Student: The target is a CHC2-type zinc finger domain-containing protein from Methylomonas, with this sequence: MPKFPHAVNATDIKSQISPIIFYQSALHNVKFDRNGWNEAGLCPFHNDRKAGSFFVNLRSGAFNCFSCGAKGSDIIAFTQQRYNLSFVEALKKLQADWGLL

The starting design is an 87-residue minibinder: NVAEELLELLERIAEEEYEDLIENLPEWKREIRRIAARAPGSPQVQEIAQYFLNFLDALASGIVGSAEDAAESLEALRRAVRRRIEQ

Predicted starting complex, target first:
């Protein structure tokens, strides 16, 4: 057995946590109606009061805000930016939050 | 008005093939900035221009990384821009 049997990597995290379930948990009161880019309510990265400018991609987990320019390629990047975490810290948080080991 | 010129530009961008859009990103950015510069005191115009520029940055970075993604994101941008014009 390896001495680090559950070394966490990005591919394992992304294969085990679907973007739909992740964003339904991470965002307030969102409804998704397509497999790709969806409107995702209020942007969590700026003081957004209107909605309509923050989008998530349910195929990839990517996100983009037209208003503030916050963007990333996956749910790990979202977690990093949302909680001001390093890449490794974000992996560990996702692993813990979603019960992965 | 200048906000509607930006919406008109968006309609032209939406007609581009994905590969041509990617090749011409600097030209599109330059045109957006040129149009917005005619209304420097309009928060509405400046916000719409920023929406465009952030979309183009998502294309350049690969966050919007396919023709399908670009078409979906362009539709979303058109909707967001129309909302801002109506406000």
């Amino acid at each position: 057995m390896p001495k680090f049997p559950h070394a966490v990597n990005a591919t394992d995290i992304k294969s085990q946590i679907s973007p739909i379930i992740f964003y339904q948990s991470a965002l307030h009161n969102v409804k998704f109606d397509r497999n790709g880019w969806n409107e995702a309510g209020l942007c969590p990265f700026h003081n957004d009061r209107k909605a309509g400018s923050f989008f998530v991609n349910l195929r990839s987990g990517a996100f983009n805000c037209f208003s503030c320019g916050a963007k990333g390629s996956d749910i790990i990047a979202f977690t990093q930016q949302r909680y001001n975490l390093s890449f490794v810290e974000a992996l560990k948080k996702l692993q813990a939050d979603w019960g992965l080991l | 008005n200048v906000a509607e010129e930006l919406l008109e530009l968006l309609e032209r961008i939406a007609e581009e093939e994905y590969e041509d859009l990617i090749e011409n990103l600097p030209e599109w950015k330059r045109e957006i900035r040129r149009i917005a510069a005619r209304a420097p005191g309009s928060p509405q115009v400046q916000e719409i221009a920023q929406y465009f520029l952030n979309f183009l940055d998502a294309l350049a970075s690969g966050i919007v990384g396919s023709a399908e993604d670009a078409a979906e994101s362009l539709e979303a941008l058109r909707r967001a821009v129309r909302r801002r014009i109506e406000q």

Where do they meet?

Tutor: The binder's third and fourth helices and the loop between them face a patch of strands and loops. There the target presents aromatic Trp37 and Phe66, along with charged Glu39, Lys50, Arg59 and Lys71. All structures and binding effects here are computed estimates, untested by experiment.

Student: With the starting design as parent, what does L77A do in helix 4?

Tutor: It gives a much poorer predicted binder. Ala77 still touches target Phe66, as leucine does, but a methyl group probably covers too little of the ring. The binder's loop also shifts, with Ile63 and Val64 no longer packing against target Trp37.

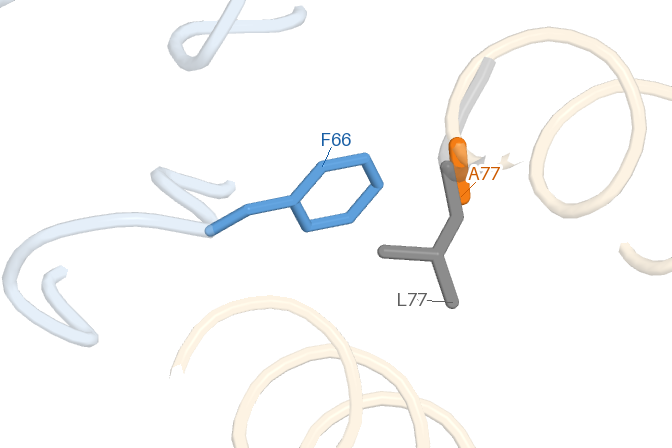
L77A beside target Phe66, with the old side chain gray, the new one orange and target residues blue. Throughout, dashed lines are the polar contacts of just the one model drawn; a bond that most other predictions lack is treated as absent in the text.

Student: What about Y51W, in helix 3?

Tutor: That is a far poorer predicted binder. The parent's Tyr51 lies against target Ser53, Phe66 and Ser67, whereas tryptophan keeps only Phe66. Binder Ala76 also loses touch with that ring. Being aromatic is apparently not enough, and the larger indole may fit badly.

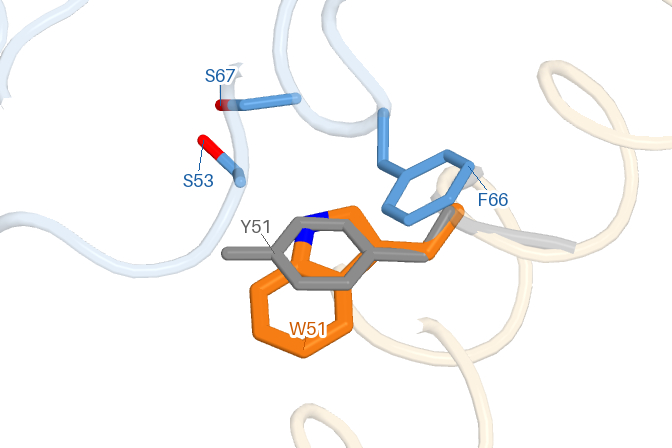
Y51W with target Ser53, Phe66 and Ser67.

Student: And A80R, in helix 4?

Tutor: The result is a much poorer predicted binder. Ala80 only grazes target Gly52 and Phe66, while arginine rests against Gly52 and hydrogen-bonds to Ser53. Those added contacts do not explain the decline, though burying a large, charged group can cost more than a hydrogen bond repays.

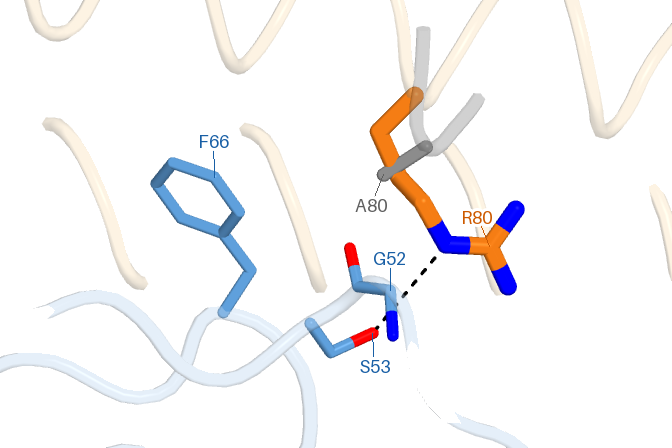
A80R near target Gly52, Ser53 and Phe66.

Student: How does D69Q fare in the same helix?

Tutor: It is a poorer predicted binder. Asp69 packs against target Trp37, hydrogen-bonds to Asn57 and forms a salt bridge with Arg59. The longer, neutral glutamine loses both polar links and merely brushes Trp37, which suggests that a short carboxylate suits this spot.

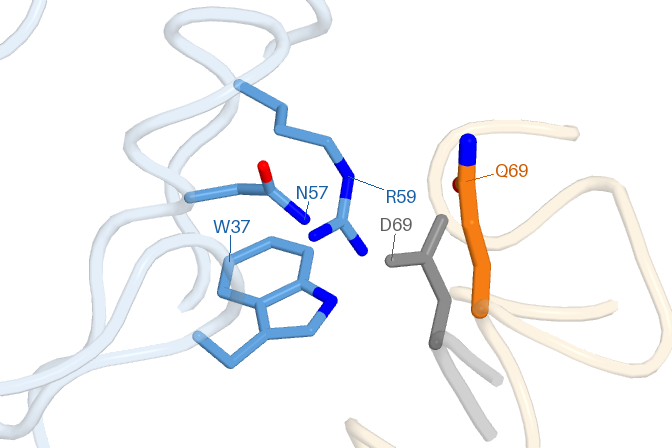
D69Q with target Trp37, Asn57 and Arg59.

Student: What happens with Y51E?

Tutor: This makes a far poorer predicted binder. Glutamate reaches target Phe66 but neither serine, and its charge is an unlikely partner for that nonpolar ring. Farther away, binder Glu68 loses its salt bridge to target Arg59, and binder Asp69 its hydrogen bond to target Asn57.

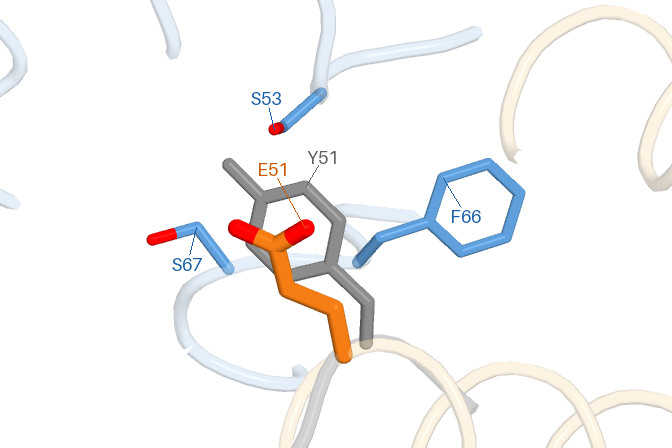
The Y51E edit beside target Ser53, Phe66 and Ser67.

Student: And Y51S?

Tutor: Serine also yields a much poorer predicted binder, touching only target Phe66. Larger, charged and smaller replacements all lose target Ser53 and Ser67, so I infer that tyrosine's particular shape matters. The parent is still the starting design.

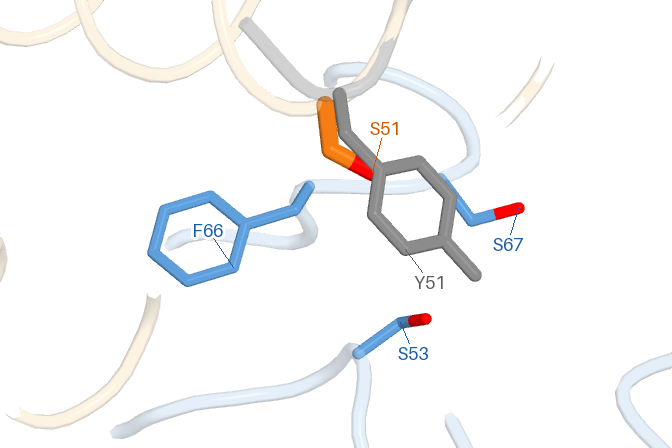
Target Ser53, Phe66 and Ser67 around Y51S.

Student: What does N54I do in helix 3?

Tutor: The variant is a far poorer predicted binder. Isoleucine preserves Asn54's packing against target Phe66 and Gly69, but its side chain cannot hydrogen-bond to the Phe66 backbone. That may leave a polar backbone group without a partner. A new bond from binder Gln50 to the target's Ser67 backbone does not appear to compensate.

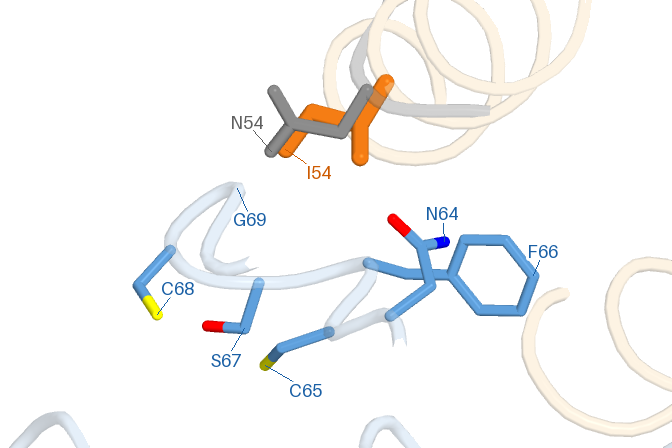
N54I alongside target Phe66, Ser67 and Gly69.

Student: How about N54Q?

Tutor: It is a poorer predicted binder, though the drop is smaller than with isoleucine. Glutamine keeps the packing, but hydrogen-bonds to target Lys71 instead of the Phe66 backbone. The extra methylene seems to carry the amide past its preferred partner.

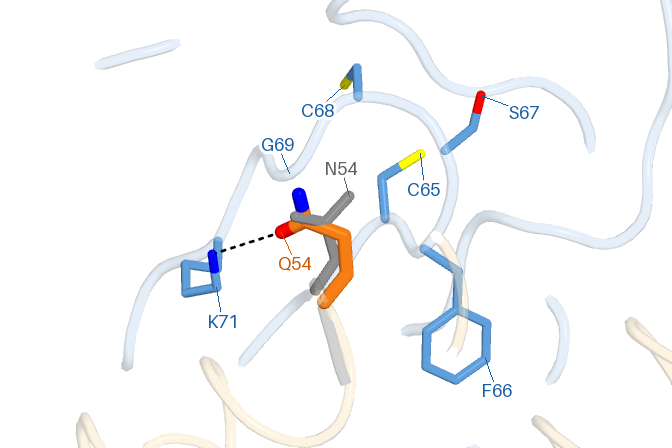
N54Q with target Phe66, Gly69 and Lys71.

Student: What about F55D, at the binder's next position?

Tutor: That gives a much poorer predicted binder. In the parent, binder Phe55 meets target Phe66. With aspartate, no reliable bound arrangement emerges, so its contacts are unknown. Replacing a nonpolar ring with a charge plausibly disrupts the hydrophobic cluster.

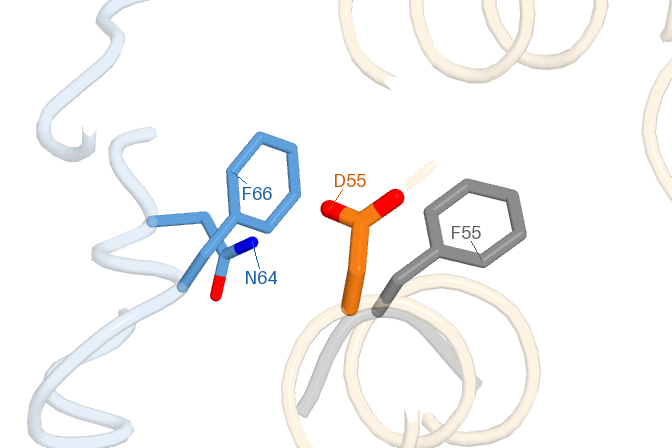
F55D laid onto the parent's pose, near target Asn64 and Phe66.

Student: What does I63V do in the connecting loop?

Tutor: It makes a better predicted binder and becomes the parent. Ile63 touches target Trp37, Lys71, Gly72 and Ser73; valine keeps all but Ser73. The contacts give no clear reason for the gain, although a branched side chain one carbon smaller may sit more comfortably.

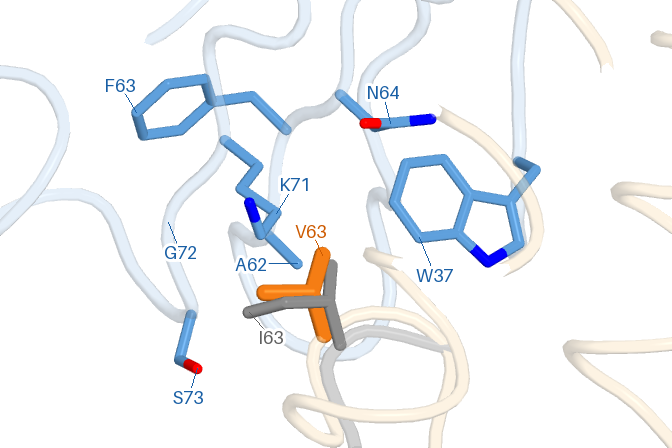
I63V among target Trp37, Lys71, Gly72 and Ser73.

Student: On that parent, how does F55I fare?

Tutor: It is a far poorer predicted binder. Isoleucine still reaches target Phe66, but binder Val63 and Val64 stop packing against target Trp37. With both aspartate and isoleucine faring badly, the position seems to need phenylalanine's size or flat shape as well as its hydrophobicity.

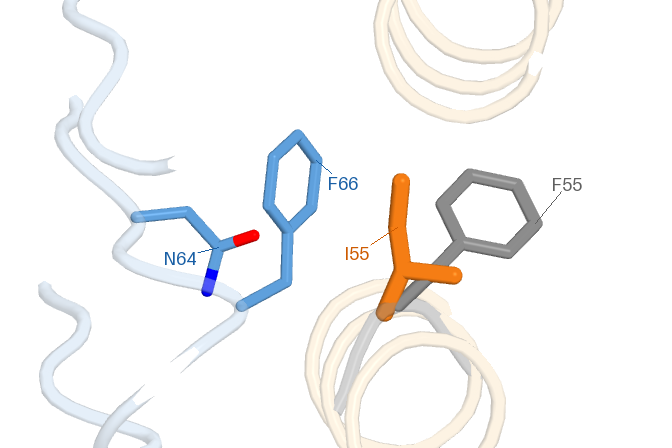
F55I beside target Asn64 and Phe66.

Student: And E72R, in helix 4?

Tutor: That is about as good a predicted binder as the parent, which stays. Glu72 packs against target Trp37, hydrogen-bonds to its backbone and pairs with Arg59. Arginine gives these up and lies against the similarly charged target Arg34. The interface rearranges: binder Phe55 leaves target Phe66, while binder Ala58, Ser61 and Ser73 gain contacts with target Asn64, Lys71 and Trp37, respectively. The gains may offset the losses.

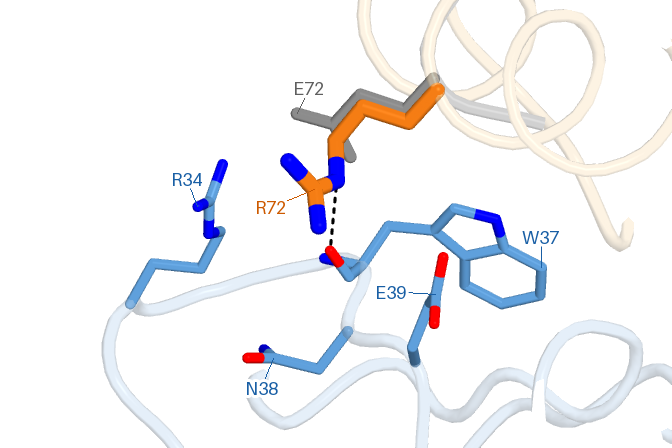
E72R near target Arg34 and Trp37, with the parent laid onto the new pose.

Student: What happens with V63Y?

Tutor: Tyrosine produces a much poorer predicted binder. It touches target Lys71, Gly72 and Ser73 but loses Trp37. Binder Val64 trades its packing on that tryptophan for a backbone hydrogen bond, and binder Glu68 parts from target Arg59. Valine ahead of isoleucine, and tyrosine far behind valine, suggests limited room here.

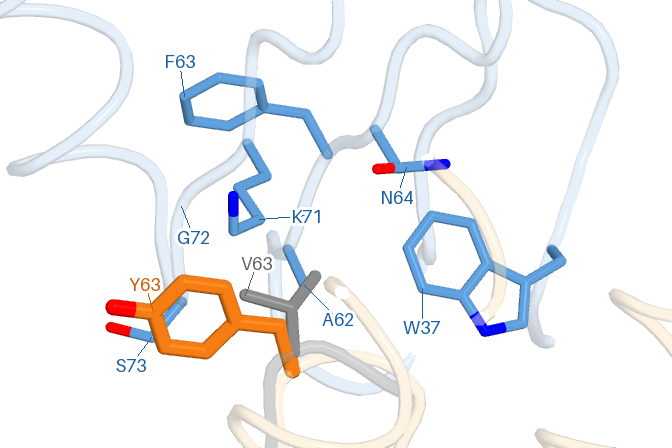
V63Y with target Trp37, Lys71, Gly72 and Ser73.

Student: What does N54I do now that the parent has Val63?

Tutor: Once more it is a far poorer predicted binder. In this parent, Asn54 hydrogen-bonds to the backbone of both target Phe66 and Ser67. Isoleucine loses both bonds while retaining the packing. The same result in two backgrounds strengthens the case for asparagine's amide.

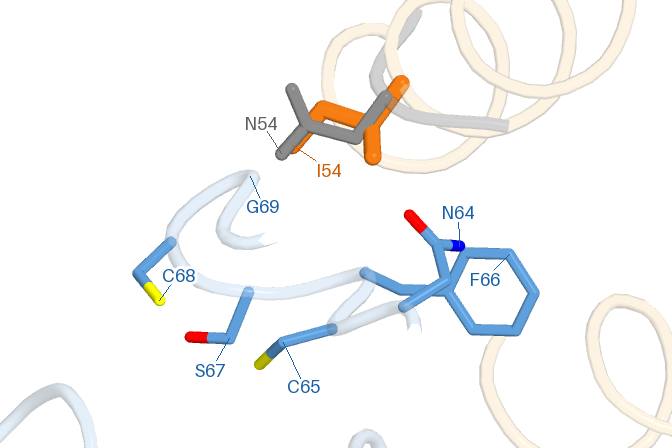
N54I in the Val63 design, beside target Phe66, Ser67 and Gly69.

Student: How about A76N, in helix 4?

Tutor: This is a better predicted binder, and it joins I63V in the parent. Like alanine, asparagine packs against the target's Phe55 and Phe66, perhaps filling the space more fully. Binder Gln87 also gains a hydrogen bond to target Lys50. Which of these matters is unclear.

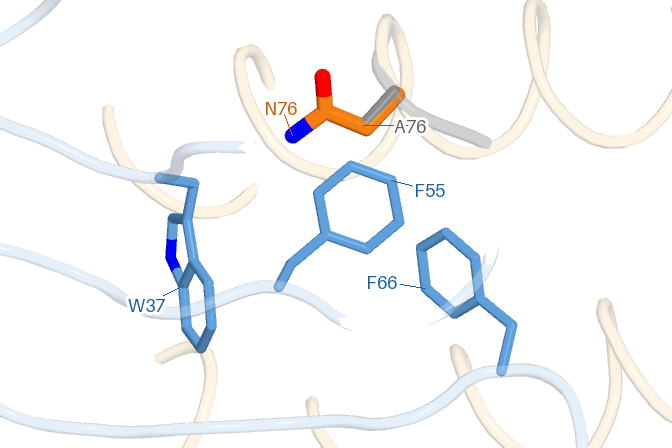
A76N with target Trp37, Phe55 and Phe66.

Student: What does Q50R do in helix 3?

Tutor: It gives a comparable predicted binder, so the parent is unchanged. Gln50 scarcely reaches target Phe66 and Ser67, whereas arginine hydrogen-bonds to the Ser67 backbone. Target Lys50 gains a salt bridge with binder Glu47 but loses its bond to binder Gln87, possibly an even exchange.

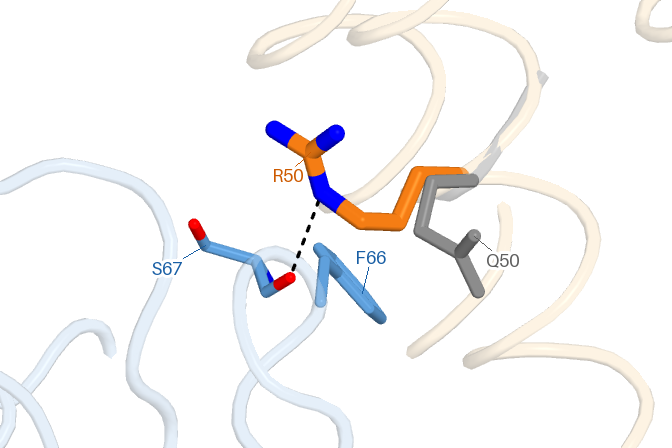
Q50R near target Phe66 and Ser67.

Student: And E68R, in helix 4?

Tutor: It is neither a better nor a poorer predicted binder to any clear degree, and is not kept. Glu68's salt bridge with target Arg59 gives way to two positive side chains in contact, while binder Asp69 gains a hydrogen bond to target Trp37. The original bridge may contribute little, or the new bond may cover its loss.

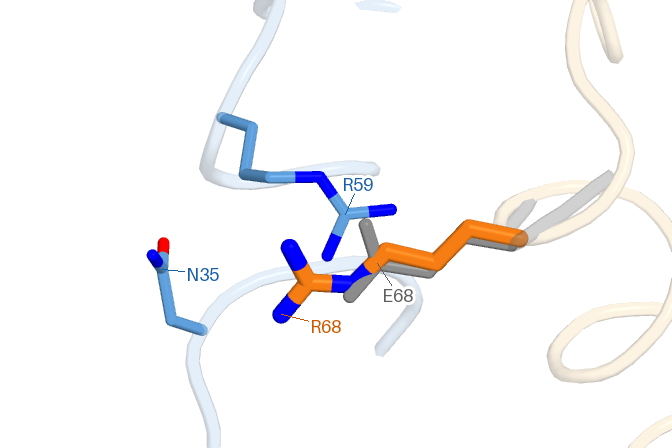
E68R beside target Asn35 and Arg59.

Student: Which design comes out best overall?

Tutor: The one carrying I63V/A76N, a much better predicted binder than the start, with a confidently modelled interface. Its sequence is: NVAEELLELLERIAEEEYEDLIENLPEWKREIRRIAARAPGSPQVQEIAQYFLNFLDALASGVVGSAEDAAESLENLRRAVRRRIEQ

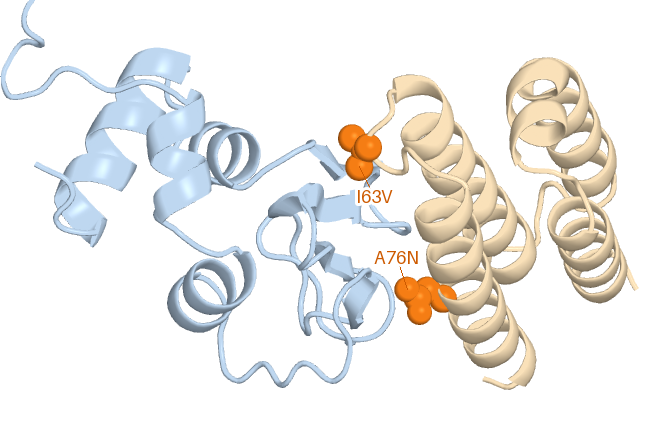
The whole final complex, with the target pale blue, the binder pale orange and side chains that differ from the start as orange spheres.

Student: So what does this target want from a binder?

Tutor: The predictions favor close, well-shaped packing around target Phe66, supplied by binder Tyr51, Phe55 and Leu77. Binder Asn54 adds a short amide that bonds to the target's backbone, and asparagine is preferred to alanine at binder position 76. Around target Trp37, they favor compact, branched valine at binder position 63, and aspartate at 69, where it also reaches target Asn57 and Arg59.

Binder positions 50, 68 and 72 each tolerate arginine on their own, without predicted benefit. The models argue against shrinking binder Leu77, replacing the rings at 51 or 55, lengthening or removing the amide at 54, swapping Asp69 for glutamine, or adding bulk such as tyrosine at 63 or arginine at 80.